# Mutating an antibody Fv at its interface with HicA

The antibody Fv considered here covers a mixed surface on HicA, a protein from Gammaproteobacteria. The site runs along a helix bearing aliphatic, aromatic and polar side chains and continues across neighboring strands and loops.

Target sequence: MSKIDKVIQKMRDNPRDWKLDSLEVIAKRFDIQVRKSGGSHAVFMHKDSNIVVTIPAKRPIKAVYIYQFLVLLDDIGA

Starting design: VH: EVQLVQSGAEVKKPGASVKVSCKASGYNFTFYPIHWVRQAPGQGLEWIGYIYPKAGLTTYRRKFQGRVTMTADTSTSTVYMELSSLRSEDTAVYYCARDLTVSSAFIALAYWGQGTLVTVSS VL: DVQVTQSPSSLSASVGDRVTITCRSSQSITSSDGIKYLSWYLHKPGKAPQLLIYEASNRASGVPDRFSGSGSGTDFTLTISSLQPEDFATYYCQQSYDNILTFGQGTKVEIK

Modelled complex:
Amino acid sequence: MSKIDKVIQKMRDNPRDWKLDSLEVIAKRFDIQVRKSGGSHAVFMHKDSNIVVTIPAKRPIKAVYIYQFLVLLDDIGA
Amino acid sequence: EVQLVQSGAEVKKPGASVKVSCKASGYNFTFYPIHWVRQAPGQGLEWIGYIYPKAGLTTYRRKFQGRVTMTADTSTSTVYMELSSLRSEDTAVYYCARDLTVSSAFIALAYWGQGTLVTVSS
Amino acid sequence: DVQVTQSPSSLSASVGDRVTITCRSSQSITSSDGIKYLSWYLHKPGKAPQLLIYEASNRASGVPDRFSGSGSGTDFTLTISSLQPEDFATYYCQQSYDNILTFGQGTKVEIK
């Protein structure tokens, strides 16, 4: 189990208290495109999924957005 | 085809609890939250909250926190909404609903259950 | 929570009339990327609500083209270009900013 896979599992176990930077690291590993133009939201998308996850840039990140990011990971097989 | 089928009408006394079920079919049950919305007689639509079935992750409108509990059973593709300490003003039709997409960009409730009338009377 | 207020609360109209309903939010519900957190519903007694418009301007599947939506920021509009008999109903706007939903108080469209 890779270091990234352990982080994802920890995130599945508890979707609270995660930072946007952590999501961006995972996104880079799985070729998930990240767009932050305009500054209010970060948008995560992947060429092999129709799921688009839009997360407010403000802290803290609500658990619902972490869960939605995990649904994107599930859809692409991560 | 997406379907949401709710449990039948309930008559309760003040102070009691009610548990309404919503059985989902025709989609990946764990990918979408289920929302609950009610309408009291002569009133508008009122959002109660949602549950993500797999994680059991819930968000409740502030006015219902402490009185509402949402749960899910993934083996039967069924969500439940329990409202406790019932009052006469809780008399309403209760709907479950599913979002149009999995995206968090916006929420648009595209699929609705048939509604469950809950009557609270002394 | 973001509140939304509809205007008018009710109106009387005839078949063929153009109807305009407005929805105003207590804060902007448009992201800097242009995402608009507003949807419109039609509701008739004894039936479940029906989604008409999502993301301010997109018609849901099966919704006739006489229904259109527009707006951004805090001000949004639902327009029915030529009212039909089946359009007499109550209309609700709904905001979903930050995954919290609130509905407007409703606009009842009645036959004149």
């Amino acid at each position: 189990m890779s270091k990234i896979d352990k982080v994802i599992q920890k995130m599945r176990d508890n979707p609270r208290d995660w930072k946007l930077d952590s999501l961006e690291v995972i996104a880079k590993r799985f070729d998930i495109q990240v767009r932050k133009s305009g500054g209010s939201h970060a948008v995560f998308m992947h060429k092999d999924s129709n799921i688009v996850v839009t997360i407010p840039a403000k802290r803290p990140i609500k658990a619902v957005y972490i869960y939605q990011f995990l649904v994107l990971l599930d859809d692409i097989g991560a | 085809e997406v379907q949401l089928v709710q449990s039948g009408a309930e008559v309760k006394k003040p102070g009691a609890s009610v548990k309404v079920s919503c059985k989902a079919s025709g989609y990946n049950f764990t990918f979408y939250p289920i929302h609950w919305v009610r309408q009291a007689p002569g009133q508008g639509l009122e959002w109660i909250g949602y549950i993500y079935p797999k994680a059991g992750l819930t968000t409740y409108r502030r006015k219902f926190q402490g009185r509402v509990t949402m749960t899910a059973d993934t083996s039967t593709s069924t969500v439940y909404m329990e409202l406790s300490s019932l009052r006469s003003e809780d008399t309403a039709v209760y709907y479950c609903a599913r979002d149009l997409t999995v995206s968090s960009a916006f929420i648009a409730l595209a699929y609705w259950g048939q509604g469950t009338l809950v009557t609270v009377s002394s | 929570d973001v509140q939304v207020t509809q205007s008018p609360s009710s109106l009387s109209a005839s078949v063929g009339d153009r109807v305009t309903i407005t929805c105003r939010s207590s804060q902007s519900i448009t992201s800097s990327d242009g995402i608009k957190y507003l949807s419109w519903y039609l509701h008739k007694p004894g039936k479940a609500p029906q989604l008409l418009i999502y993301e301010a301007s997109n018609r849901a599947s099966g919704v006739p083209d006489r229904f259109s939506g527009s707006g951004s920021g805090t001000d949004f509009t639902l327009t029915i270009s030529s009212l039909q008999p089946e359009d007499f109903a109550t209309y609700y706007c709904q905001q979903s900013y930050d995954n919290i939903l609130t509905f407007g108080q409703g606009t009842k469209v009645e036959i004149k």

All structures and binding effects below are computed and would need confirmation by experiment. Residues are numbered sequentially along each chain, without an antibody numbering scheme. Binder residues are labeled heavy or light, and all others belong to HicA. Each variant is made from, and compared with, the best design so far, called the reference.

## Heavy Ser104Gln

Heavy Ser104Gln leaves the Fv a weaker predicted binder. In the reference, this CDR-H3 serine hydrogen-bonds to the Thr54 backbone and to Gln68, while resting against Tyr65 and Gln68. The variant cannot be placed reliably, but glutamine may be too long to make the same bonds. The serine stays.

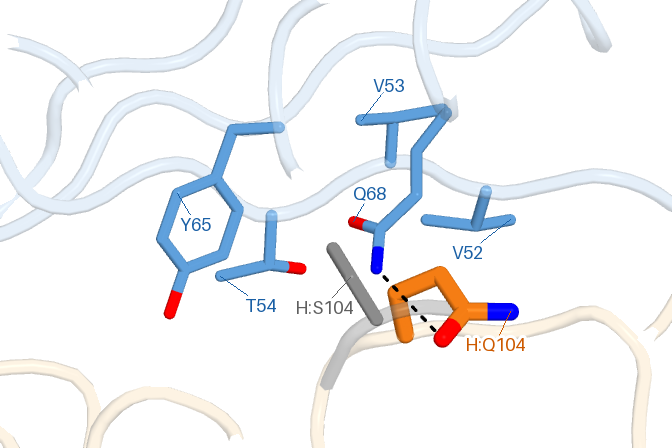
Heavy Ser104Gln, with the old side chain in gray, the new one in orange and target residues, including Thr54, Tyr65 and Gln68, in blue. In every panel, a dashed line is a polar contact in that particular model; a bond that most other predictions lack is treated as absent in the text.

## Heavy Ser104Trp

The mutation modeled here is heavy Ser104Trp, and it appears to impair binding severely. Tryptophan replaces the hydroxyl that serves Thr54 and Gln68 with a rigid double ring. Its contacts are uncertain, although crowding between the target's strand and helix is a reasonable inference. The reference is unchanged.

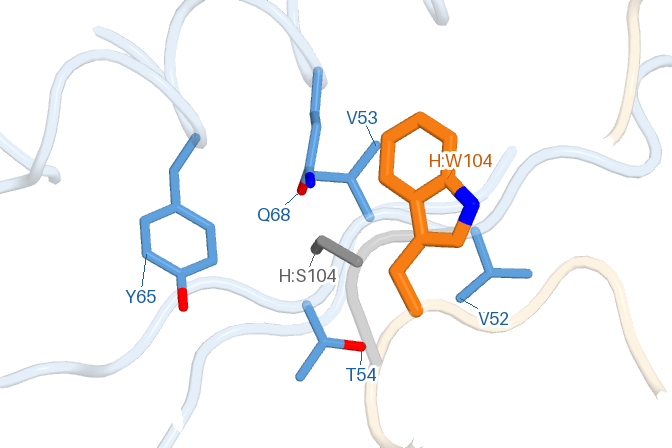
Heavy Ser104Trp beside target Val52, Val53, Thr54, Tyr65 and Gln68.

## Heavy Tyr52Leu

Introducing heavy Tyr52Leu decreases the predicted affinity. The CDR-H2 tyrosine lies along the helix against Val64, Tyr67 and Gln68, and hydrogen-bonds to Gln68. The variant yields no dependable structure, but leucine, though hydrophobic, lacks the flat ring and hydroxyl and probably covers this surface less well. Tyrosine is retained.

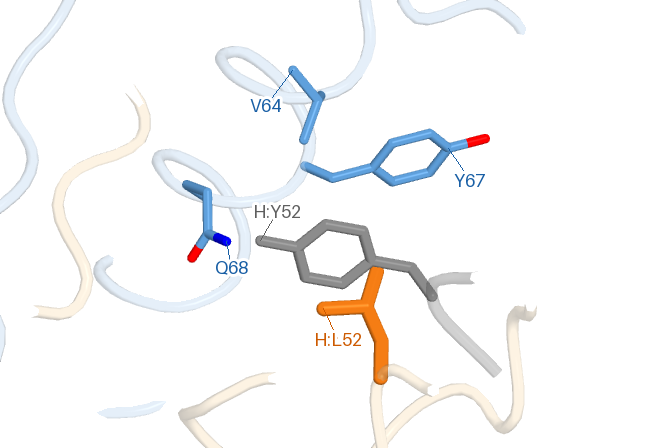
Heavy Tyr52Leu with target Val64, Tyr67 and Gln68.

## Light Asp98Gln

Light Asp98Gln is predicted to leave the Fv a much weaker binder. The CDR-L3 aspartate engages Lys62 through a salt bridge, a backbone hydrogen bond and close packing, and also hydrogen-bonds to Tyr65. Where glutamine would sit is unclear, but a neutral amide cannot form the salt bridge, which plausibly explains the loss. The aspartate stays.

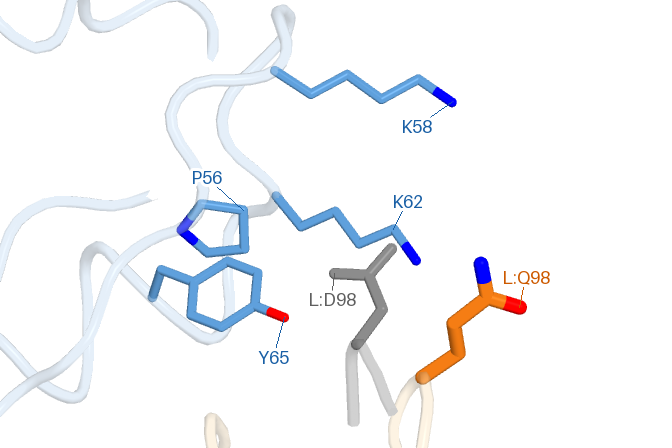
Light Asp98Gln among target Pro56, Lys58, Lys62 and Tyr65.

## Heavy Tyr52Val

When heavy Tyr52Val is modeled, binding appears greatly impaired. The new contacts cannot be assigned, but valine is shorter than leucine and branches close to the backbone. Its larger penalty suggests that this position needs reach to span Val64, Tyr67 and Gln68. The variant is set aside.

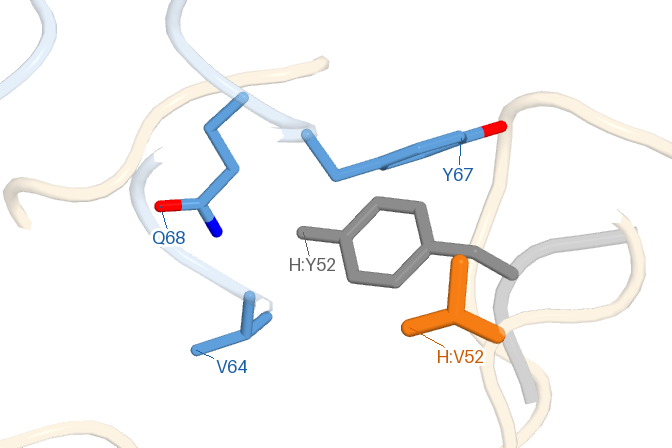
Heavy Tyr52Val facing target Val64, Tyr67 and Gln68.

## Heavy Ser104Arg

Introducing heavy Ser104Arg lowers the computed affinity. Arginine is a good hydrogen-bond donor, yet no trustworthy arrangement emerges to show it replacing the serine's bonds to Thr54 and Gln68. Neutral, aromatic and charged replacements all fall behind serine, so their shared feature, greater size, is the likely cause. The reference stands.

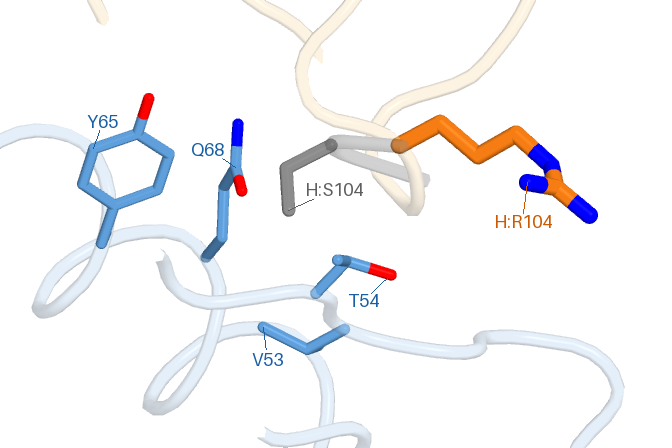
Heavy Ser104Arg near target Val53, Thr54, Tyr65 and Gln68.

## Light Asp33Thr

Light Asp33Thr makes the Fv a weaker binder in the prediction. The CDR-L1 aspartate hydrogen-bonds to Ser37 on a target strand. Threonine can also form hydrogen bonds, but it is uncharged and has less reach. Either difference could matter, as the variant's geometry is unresolved. Aspartate is kept.

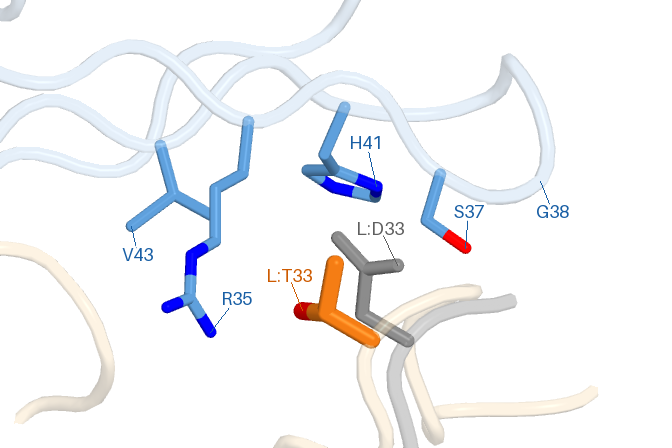
Light Asp33Thr with target Arg35, Ser37, Gly38 and His41.

## Light Asn99Tyr

The change modeled in this case is light Asn99Tyr, and it appears to enhance binding. The CDR-L3 asparagine touches Tyr65 and hydrogen-bonds to it. Tyrosine gives up that bond but lies against both Val64 and Tyr65, suggesting that broader nonpolar contact suits this end of the helix.

CDR-H3 contacts shift too. Heavy Ser103 now meets Val53 and Gln68, while heavy Ser104 loses its contact with Tyr65 and its hydrogen bonds to Thr54 and Gln68. This variant becomes the reference.

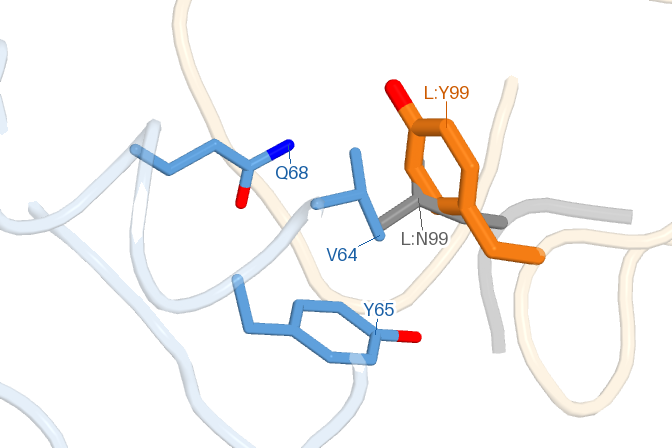
Light Asn99Tyr beside target Val64, Tyr65 and Gln68.

## Heavy Phe31Pro

Introducing heavy Phe31Pro reduces the expected affinity. The CDR-H1 phenylalanine covers the hydrophobic pair Ile51 and Val71 and extends to Asp75. The variant has no reliable placement, but proline probably cannot fill the same space and may also distort the loop. It is not carried forward.

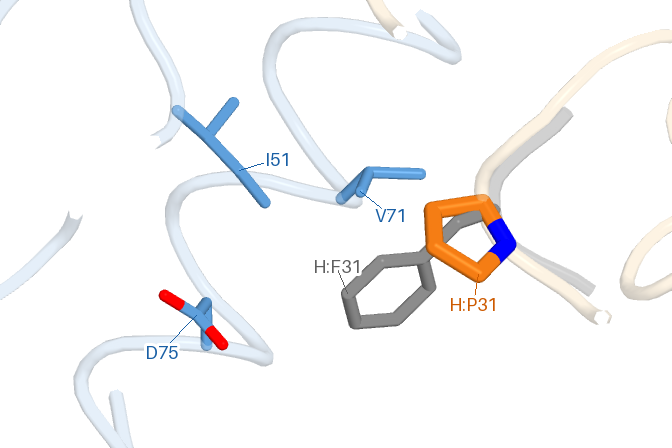
Heavy Phe31Pro with target Ile51, Val71 and Asp75.

## Heavy Tyr52Asn

Heavy Tyr52Asn leaves a far weaker predicted binder. In the current reference, the tyrosine rests on Val64 and Tyr67 without its earlier bond to Gln68. Asparagine's contacts are uncertain, but the result, taken with leucine and valine, suggests that a broad ring matters more here than polarity or hydrophobicity alone. Tyrosine remains.

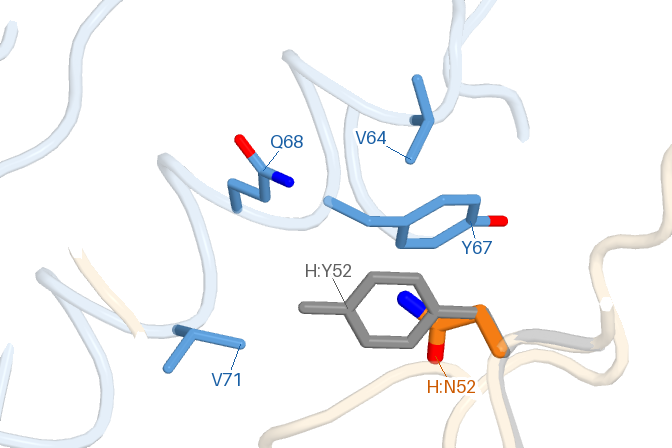
Heavy Tyr52Asn, superimposed on the earlier design's pose, with target Val64, Tyr67, Gln68 and Val71.

## Light Ser31Thr

As modeled, light Ser31Thr appears to leave binding essentially unaffected. The CDR-L1 serine only grazes Ser40 and His41, whereas threonine settles against His41. Meanwhile, light Ser32 loses its hydrogen bond to Ser40, and light Asp33 its hydrogen bonding to His41. The gain and losses may cancel, and the reference keeps serine.

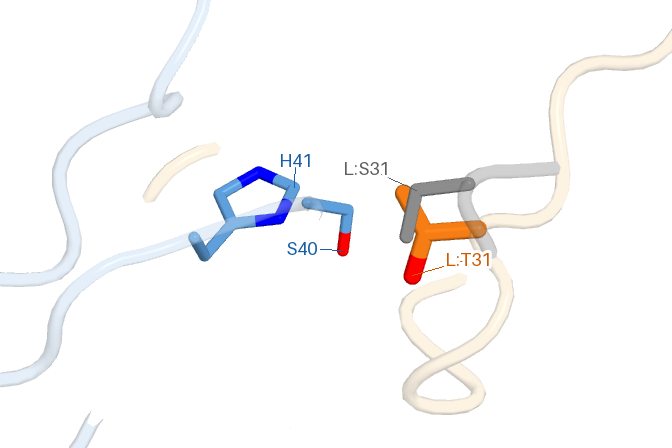
Light Ser31Thr next to target Ser40 and His41.

## Heavy Phe31Tyr

Introducing heavy Phe31Tyr greatly increases the predicted affinity. The ring keeps its contacts with Ile51, Val71 and Asp75, and the added hydroxyl hydrogen-bonds to Asp75. The benefit probably comes from giving that carboxylate a partner while preserving the hydrophobic cover.

Elsewhere, heavy Ser103 trades its hydrogen bond to the Val52 backbone for bonds to the Thr54 backbone and Gln68, which may contribute. The variant, still carrying light Asn99Tyr, becomes the reference.

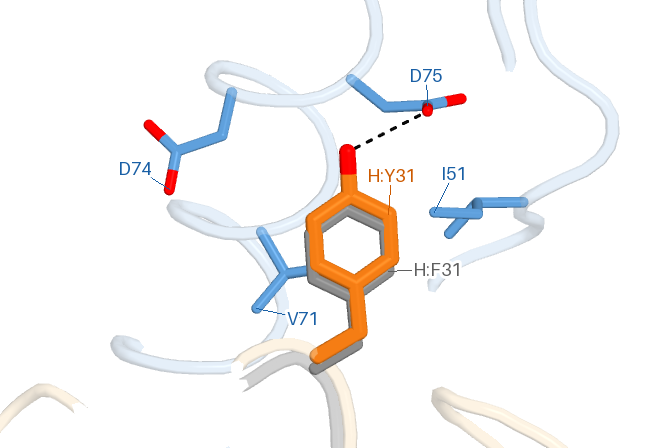
Heavy Phe31Tyr with target Ile51, Val71, Asp74 and Asp75.

## Heavy Ala105Val

Heavy Ala105Val is computed to leave the Fv a weaker binder. The CDR-H3 alanine lightly brushes His41, Thr54 and Tyr65, while valine presses against these and Pro56. However, light Asp33 loses contact with Gly38 and Ser40 and its hydrogen bond to the His41 backbone, gaining a bond to Ser37 instead. The added bulk may disturb the neighboring light-chain contacts by more than the extra packing repays. Alanine stays.

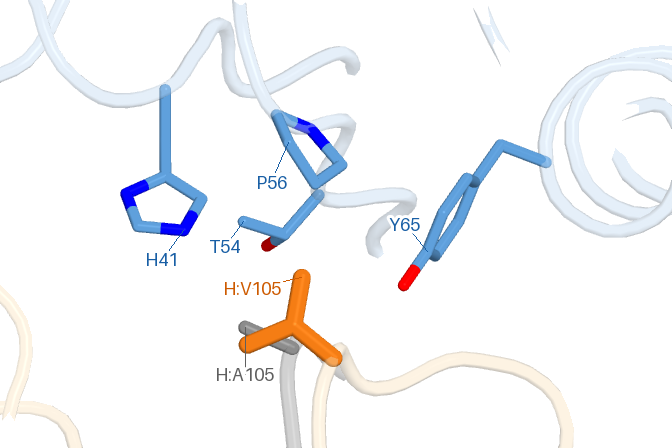
Heavy Ala105Val among target His41, Thr54, Pro56 and Tyr65.

## Heavy Lys54Tyr

Here the modeled mutation is heavy Lys54Tyr, and it appears to strengthen binding. The CDR-H2 lysine forms a salt bridge with Asp74. Tyrosine instead hydrogen-bonds to Asp74 and Arg12 and lays its ring against Tyr67, Leu70, Val71 and Asp74. Covering this largely nonpolar stretch while keeping polar partners seems to outweigh the lost charge pair. This variant becomes the reference.

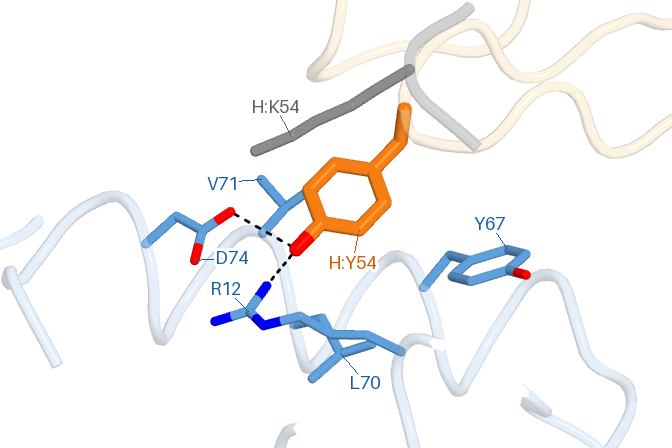
Heavy Lys54Tyr with target Arg12, Tyr67, Leu70, Val71 and Asp74.

## Heavy Val102Ile

Introducing heavy Val102Ile leaves the predicted affinity about the same. At this CDR-H3 position, both residues contact Ile51 and Val71 and make a backbone hydrogen bond to Gln68. Isoleucine's extra carbon finds no new partner, consistent with the neutral result. Valine is retained.

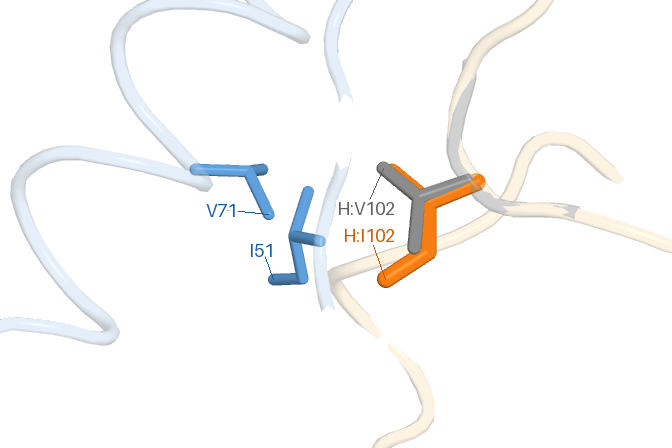
Heavy Val102Ile beside target Ile51 and Val71.

## Light Tyr99Asp

Light Tyr99Asp yields a weaker predicted binder. Where tyrosine covers Val64 and Tyr65, aspartate makes only glancing contact with them and with Lys62. The adjacent light Asp98 also loses a salt bridge to Lys58. As with asparagine, a short polar side chain seems unable to replace the ring's packing. The reference keeps tyrosine.

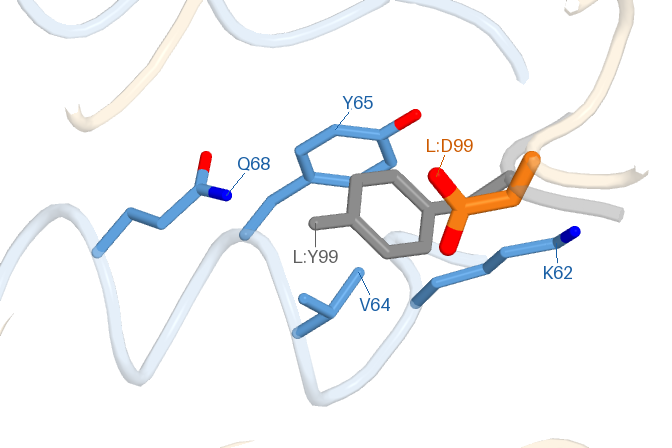
Light Tyr99Asp near target Lys62, Val64, Tyr65 and Gln68.

## Heavy Thr30Leu

Heavy Thr30Leu, when modeled, appears to make little difference to binding. Threonine and leucine alike only skim Val71, so this CDR-H1 side chain probably lies too far toward the rim for added hydrophobicity to help. The reference is unchanged.

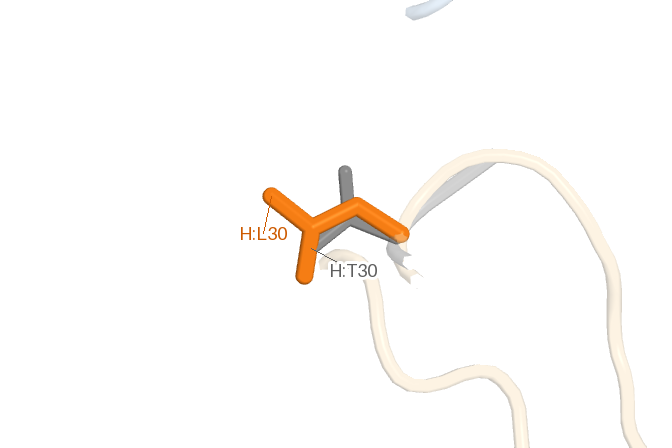
Heavy Thr30Leu, with no target residue close enough to be drawn.

## Heavy Phe31Tyr/Lys54Tyr with light Asn99Tyr

The best design of the series carries heavy Phe31Tyr/Lys54Tyr and light Asn99Tyr. It is predicted to bind far better than the starting design, and its interface is modeled with confidence.

Final design: VH: EVQLVQSGAEVKKPGASVKVSCKASGYNFTYYPIHWVRQAPGQGLEWIGYIYPYAGLTTYRRKFQGRVTMTADTSTSTVYMELSSLRSEDTAVYYCARDLTVSSAFIALAYWGQGTLVTVSS VL: DVQVTQSPSSLSASVGDRVTITCRSSQSITSSDGIKYLSWYLHKPGKAPQLLIYEASNRASGVPDRFSGSGSGTDFTLTISSLQPEDFATYYCQQSYDYILTFGQGTKVEIK

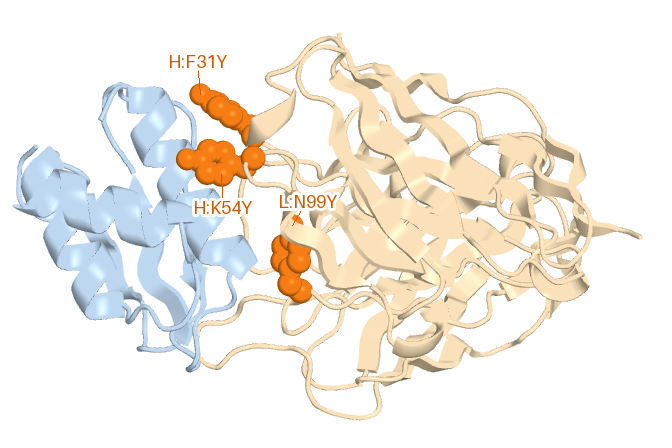
The whole final complex, with HicA in pale blue, the Fv in pale orange and the side chains that differ from the start as orange spheres.

On this target, the predictions favor aromatic rings along the helix. Heavy Tyr52 covers Val64, Tyr67 and Gln68, and light Tyr99 covers Val64 and Tyr65. Heavy Tyr31 and heavy Tyr54 combine nonpolar contact with hydrogen bonds, the former to Asp75 and the latter to Arg12 and Asp74. At heavy position 102, either valine or isoleucine suits Ile51 and Val71.

Around these rings, the predictions favor aspartate at light position 98, facing Lys58 and Lys62, and at light position 33, facing Ser40 and His41. Small residues suit heavy positions 103 to 105, where heavy Ser103 bonds to Thr54 and Gln68 and every enlargement tried at the other two positions fares worse. The changes to avoid are adding bulk there, removing either light-chain charge, and replacing the rings with smaller side chains.